Scientist: The target is a transmembrane protein from Aliidongia, or possibly one domain of it.

Its sequence is: MPPTSLVEDTHWGVRVMKASILLPALALVAGPARAELISCPDQLAVEERVVQMPDGWQSFQNQAEHPLAGVSLFEGLPSEQATLVPDSSRKQGKRIITSRITSWNLPTSREGYWLACLYGGTGMVVARKLPDGVKSCRVESDATTDPPSPVRIECR

The starting minibinder, 67 residues long, is: MRFRSRIKGPNLVVFNDNGEEYIFPLKELLKMVDDDEDKKIIRDPPRYPGEIAYIVLKFLDDDDDDD

Predicted complex (target, then binder):
Amino acid sequence: MPPTSLVEDTHWGVRVMKASILLPALALVAGPARAELISCPDQLAVEERVVQMPDGWQSFQNQAEHPLAGVSLFEGLPSEQATLVPDSSRKQGKRIITSRITSWNLPTSREGYWLACLYGGTGMVVARKLPDGVKSCRVESDATTDPPSPVRIECR
Amino acid sequence: MRFRSRIKGPNLVVFNDNGEEYIFPLKELLKMVDDDEDKKIIRDPPRYPGEIAYIVLKFLDDDDDDD
Repeated sequence: MPPTSLVEDTHWGVRVMKASILLPALALVAGPARAELISCPDQLAVEERVVQMPDGWQSFQNQAEHPLAGVSLFEGLPSEQATLVPDSSRKQGKRIITSRITSWNLPTSREGYWLACLYGGTGMVVARKLPDGVKSCRVESDATTDPPSPVRIECR
Repeated sequence: MRFRSRIKGPNLVVFNDNGEEYIFPLKELLKMVDDDEDKKIIRDPPRYPGEIAYIVLKFLDDDDDDD
């Protein structure tokens, strides 16, 4: 009579089974880069001066306050006048045009980018340098006004 | 290729990354463009050099023959 085969499972499992305790639940995953909303001042009060007065003339400023009239982007300082051409500028509205959406892609630039608020009746602008790493800006303007008025400015 | 723009006297100057300049007399741009809203932009050049350049470049691209 053959002996019953004894099954002795070899067995040395590692009983140290840690549920992987280093829970990768450190989901400090920052979501996608958040768009920054920018607000231009609705009005700009400026004092303007003629730098070189022509003989026989005098200068006077008859309007000091100027309404917001646009947004532009510059590569480098706005005073260097390298105004970016938008990648897109589209009118929206099917029967009646109600808005204009302008956008720029911003590839890395050693000079950086400046966003400028533009004002009616003056060449004076206010501007701020965009943080490095901003990759695009989008401006929505109310196209029912003349000039169209910026209502939302987002950079991301 | 990336374009920048500025107004210089009676002209729109569009320039690329290599510094090559393309010069468009502003009064000729008004003759090219039929859209009334685009004409308003072209009539205020110091404020809108980037937008005027966009309009011009798009117009020239649309006029290209498909040869």

What is the site like?

Colleague: It is mostly strands and loops. The binder pairs backbone to backbone with target Thr83 and Val85, while its helices reach toward target Ser89, Lys91 and Asp146. All structures and binding outcomes here are computed, not measured. Each mutant is compared with the parent, the best design so far.

Scientist: F15K replaces binder Phe15, in the second strand, which rests against target Ala82. Would you expect it to loosen the binder's hold?

Colleague: No, the predicted hold is about unchanged, so Phe15 stays. Lysine makes no steady target contact, and other contacts come and go. The ring's contact with Ala82 seems dispensable.

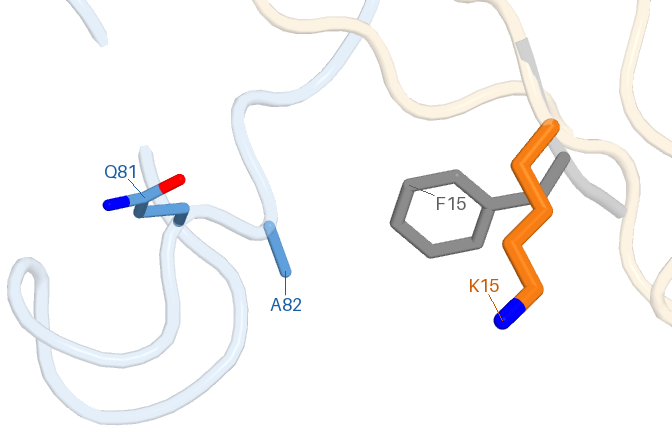
F15K near target Gln81 and Ala82, with the old side chain gray, the new one orange and target residues blue. Each close-up shows one of several predicted models, with close polar atoms joined by dashes; a bond that most other predictions lack is treated as absent in the text.

Scientist: Binder Lys40, in the second helix, forms a salt bridge with target Asp146. Rank K40Y against the parent: which binds more strongly?

Colleague: The parent is predicted to, by far. The mutant cannot be placed reliably on the target, so its contacts are unknown. A bulky neutral ring may be a poor substitute for a flexible positive chain beside Asp146.

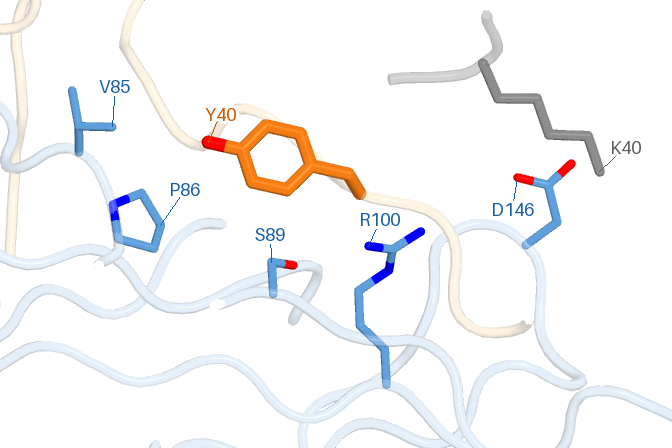
K40Y laid onto the parent's pose, with target Val85, Pro86, Ser89, Arg100 and Asp146.

Scientist: K40R replaces that same bridging lysine. Does this mutant hold on more tightly?

Colleague: Seemingly not; its modelled grip stays similar, and Lys40 remains. Arginine lies against target Pro148 instead of bridging to Asp146. Keeping the length and charge may be enough.

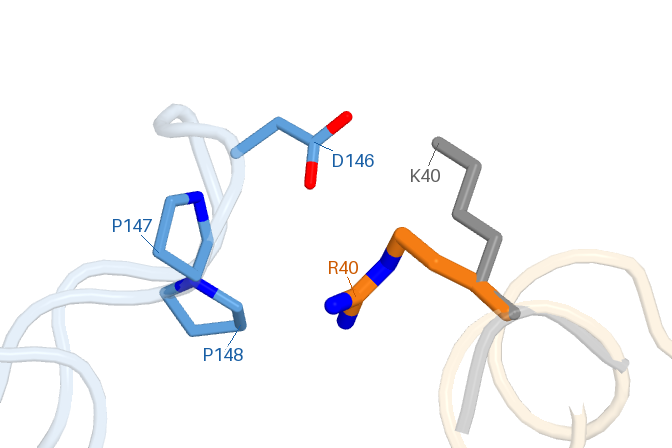
K40R with target Asp146, Pro147 and Pro148.

Scientist: Binder Arg2, in the opening loop, touches target Leu84, pairs with Asp87 and hydrogen-bonds to the Asn105 backbone. Does R2Q bind more tightly than the parent?

Colleague: Yes, it is predicted to, and R2Q is carried forward. Glutamine gives up Leu84 and the salt bridge, keeps the Asn105 bond and settles against target Pro107. A shorter, neutral side chain may fit this loop more comfortably.

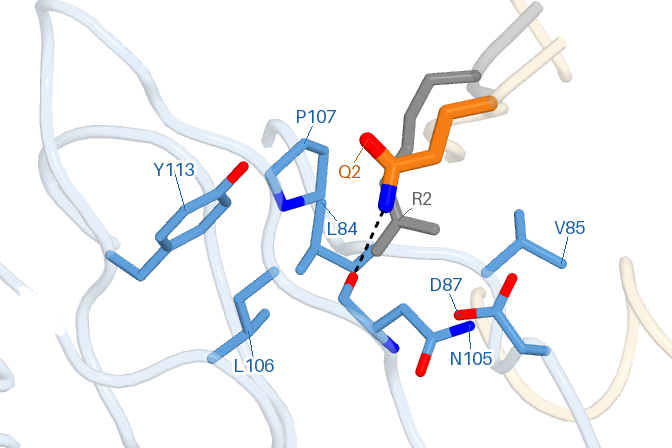
R2Q with target Leu84, Asp87, Asn105 and Pro107.

Scientist: Binder Arg4, in the first strand, forms a salt bridge with target Glu75 and touches Ala82. Is R4Y a stronger binder than the parent?

Colleague: No, it is computed to be equivalent, so Arg4 stays. Tyrosine hydrogen-bonds to Glu75 and lies along target Ala82, Thr83 and Leu84, which plausibly makes up for the charge pair.

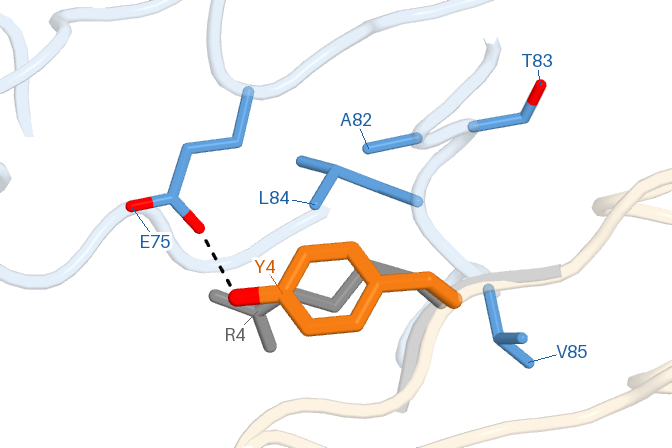
R4Y with target Glu75, Ala82, Thr83 and Leu84.

Scientist: Binder Asp35, in a loop, forms a salt bridge with target Lys91. Would you expect D35S to loosen the hold?

Colleague: Yes, the predicted hold loosens. Serine finds no lasting partner, and the bridge from binder Asp38 to target Arg100 also goes. This positive patch probably favors an acid opposite it.

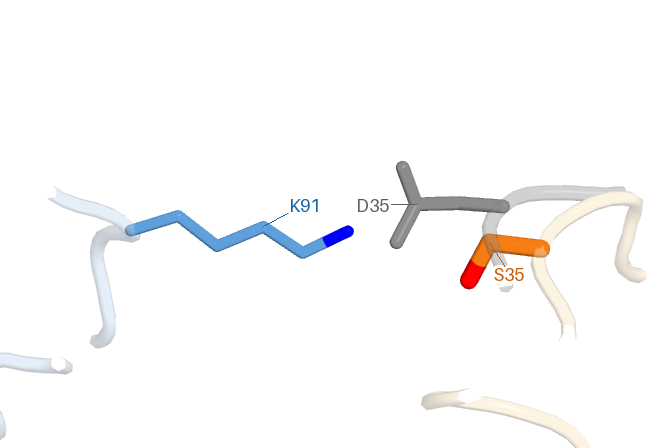
D35S with target Lys91.

Scientist: Binder Gly50, in the third helix, only grazes the target from Thr83 to Pro86. Which binds more strongly, G50L or the parent?

Colleague: The parent, by a large predicted margin. No dependable arrangement of the complex emerges with leucine. Glycine has no side chain, so it may let the helix approach the target where leucine would not fit.

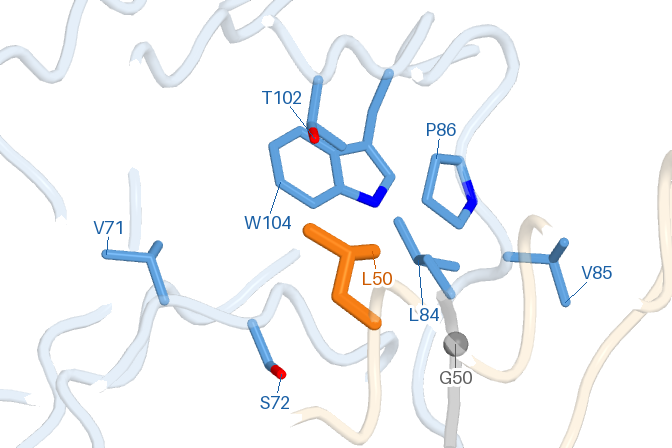
G50L laid onto the parent's pose, with target Val71, Ser72, Leu84, Val85, Pro86, Thr102 and Trp104.

Scientist: Binder Arg6, in the first strand, lies against target Gln81 and hydrogen-bonds to its backbone. Does R6K hold on more tightly?

Colleague: Seemingly not; its modelled grip loosens. Lysine keeps the charge but hardly reaches Gln81. Arginine's longer reach and broad hydrogen-bonding tip may be what this spot needs.

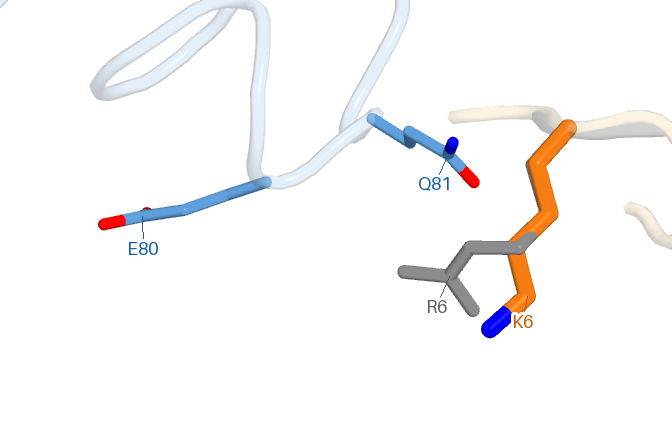
R6K with target Glu80 and Gln81.

Scientist: R6Q replaces the same arginine beside target Gln81. Does it bind more tightly than the parent?

Colleague: No; predicted binding is far weaker. Yet glutamine keeps both the packing and the backbone bond at Gln81, and the binder gains contacts elsewhere. The contacts don't explain this loss.

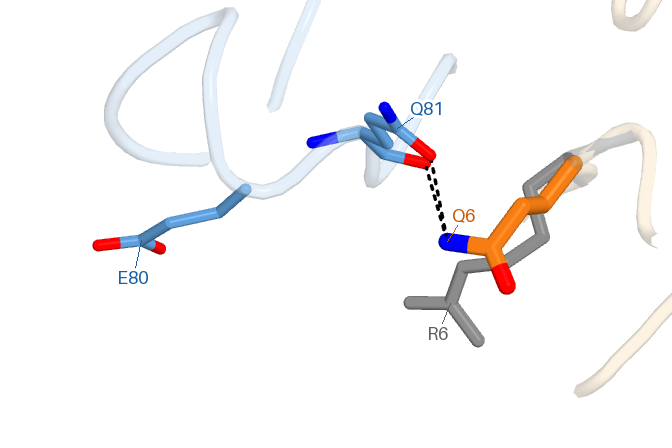
R6Q with target Glu80 and Gln81.

Scientist: Binder Glu51, in the third helix, hydrogen-bonds to target Ser89 and Thr102. Is E51V a stronger binder than the parent?

Colleague: No, it is predicted to be weaker. Valine only brushes those residues, and binder Tyr54 loses its bond to the Ser89 backbone. The target's hydroxyl groups likely want a polar partner, which valine cannot supply.

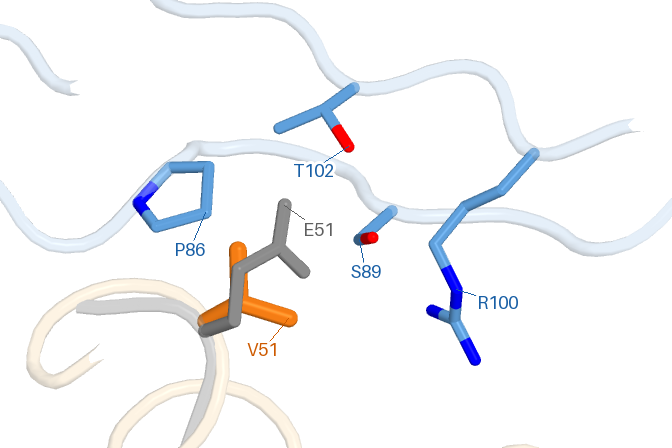
E51V with target Pro86, Ser89, Arg100 and Thr102.

Scientist: Back to binder Arg4, with its bridge to target Glu75 and contact with Ala82. Would you expect R4A to loosen the hold?

Colleague: Yes, the computed hold loosens. Alanine still touches Ala82 but loses Glu75, and binder Ser5 and Arg6 lose hydrogen bonds to the target backbone. Since tyrosine is tolerated, reaching and bonding to Glu75 seems to matter more than charge.

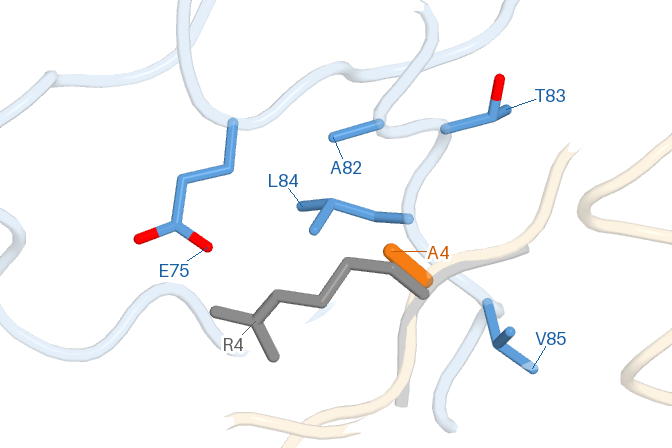
R4A with target Glu75, Ala82, Thr83 and Leu84.

Scientist: Binder Tyr54, in the third helix, covers target Pro86 through Ser89 and hydrogen-bonds to the Ser89 backbone. How does Y54R rank against the parent?

Colleague: The parent is predicted to bind far more strongly. Arginine lies along much the same stretch without that bond, and binder Asp35 and Asp38 lose their salt bridges. The ring probably fits this surface better, and a positive charge may disturb the pairings with target Lys91 and Arg100.

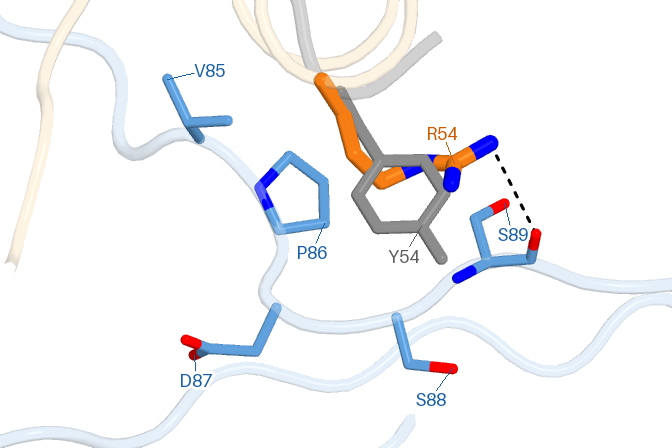
Y54R with target Val85 through Ser89.

Scientist: Binder Ile41, in the second helix, makes only glancing contact with target Arg100. Does I41Y hold on more tightly?

Colleague: Seemingly yes, by prediction, so I41Y joins R2Q in the parent. Tyrosine rests against target Arg100 and Pro148. Binder Lys40 gains bonds to the backbone of target Ala143 and Thr145, and binder Glu37 meets target Ile97. The larger side chain may fill a gap and seat the helix better.

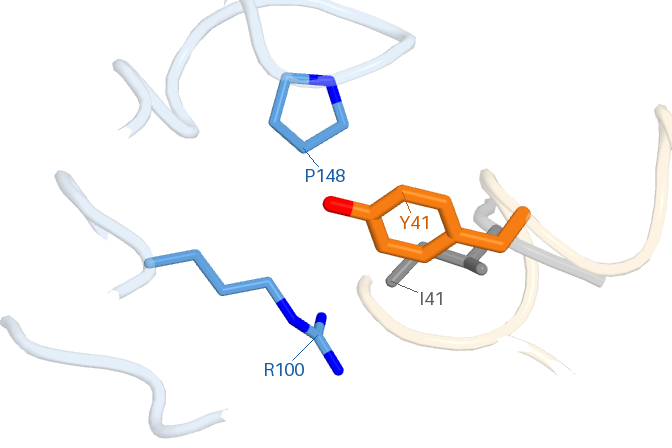
I41Y with target Arg100 and Pro148.

Scientist: Binder Gln2 bonds to the backbone of target Asn105 and touches Pro107. Does Q2N bind more tightly than the parent?

Colleague: No, predicted binding is essentially unchanged, and Gln2 stays. Asparagine keeps Pro107 without the Asn105 bond, suggesting that this bond adds little.

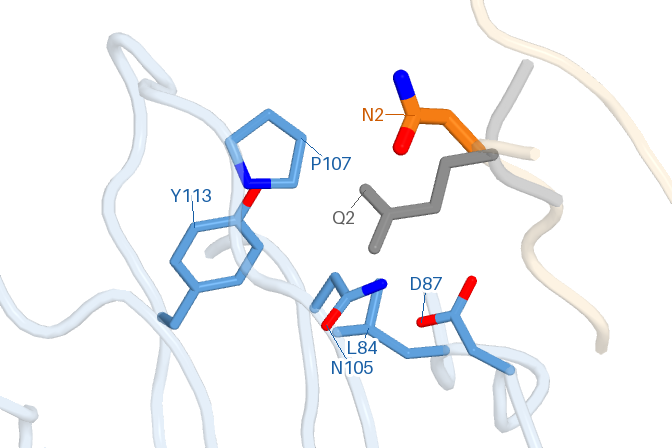
Q2N with target Leu84, Asp87, Asn105, Pro107 and Tyr113.

Scientist: Binder Ile55, in the third helix, just skims target Arg100. Is I55M a stronger binder than the parent?

Colleague: No, it is modelled as equivalent, so Ile55 stays. Methionine also scarcely meets Arg100, although binder Asp38 gains a bridge to target Lys91. The position appears peripheral.

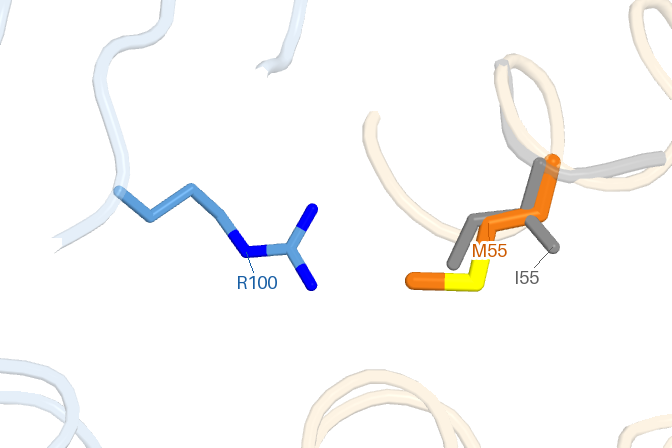
I55M with target Arg100.

Scientist: Binder Ser5, in the first strand, pairs backbone to backbone with target Thr83, and its hydroxyl also bonds to that backbone. Would you expect S5A to loosen the hold?

Colleague: No, it tightens the predicted hold, and S5A is carried forward. The hydroxyl is gone, but alanine's backbone keeps the pairing with Thr83. Elsewhere, binder Asp38 gains a bridge to target Lys91, while binder Glu51 loses one to target Arg100. These contacts offer no clear reason; perhaps a methyl group is easier to bury here.

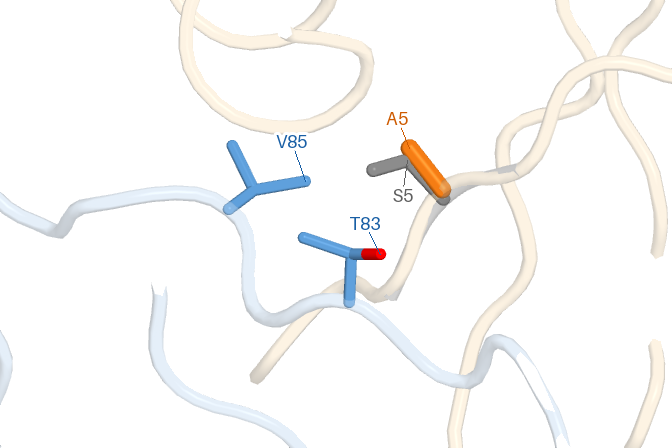
S5A with target Thr83 and Val85.

Scientist: Binder Lys40 now bonds to the backbone of target Ala143 and Thr145 and lies against Asp146 and Pro148. Rank K40S against the parent: which binds more strongly?

Colleague: The parent, according to the prediction. Serine touches target Asp146 and Pro147 but loses the backbone bonds, and new salt bridges from binder Glu37 do not make up the difference. With the arginine and tyrosine results, this suggests a need for a long, flexible, positive side chain.

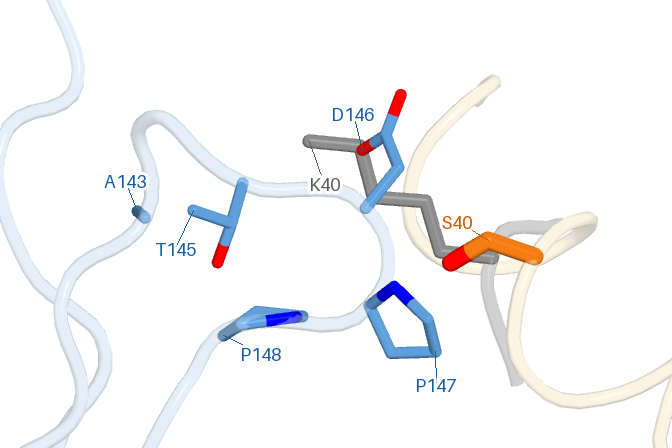
K40S with target Ala143, Thr145, Asp146, Pro147 and Pro148.

Scientist: Which design is best overall?

Colleague: The one carrying R2Q, I41Y and S5A. It is predicted to bind far better than the start, and its interface is modelled with confidence.

Its sequence is: MQFRARIKGPNLVVFNDNGEEYIFPLKELLKMVDDDEDKKYIRDPPRYPGEIAYIVLKFLDDDDDDD

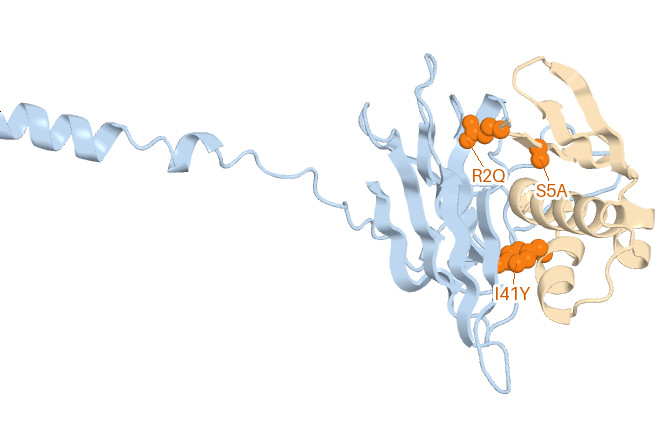
The final complex, with the target pale blue, the binder pale orange and the side chains changed by R2Q, S5A and I41Y as orange spheres.

Scientist: So what does this target want from a binder?

Colleague: The predictions favor backbone pairing with target Thr83 and Val85, with alanine preferred to serine at binder position 5. Around that pairing, they favor a neutral amide at position 2 beside target Pro107, a long hydrogen-bonding side chain at 4 for target Glu75, and arginine at 6 against target Gln81.

Further along the binder, they favor an acid at 35 for target Lys91, lysine or arginine at 40 by the target's Asp146 loop, and tyrosine at 41 against target Arg100 and Pro148. Binder Glu51 suits the hydroxyls of target Ser89 and Thr102, and binder Tyr54 suits the target stretch from Pro86 to Ser89.

They disfavor bulk at binder position 50, tyrosine or serine at 40, lysine or glutamine at 6, arginine at 54, and cutting back the polar side chains at 4, 35 or 51.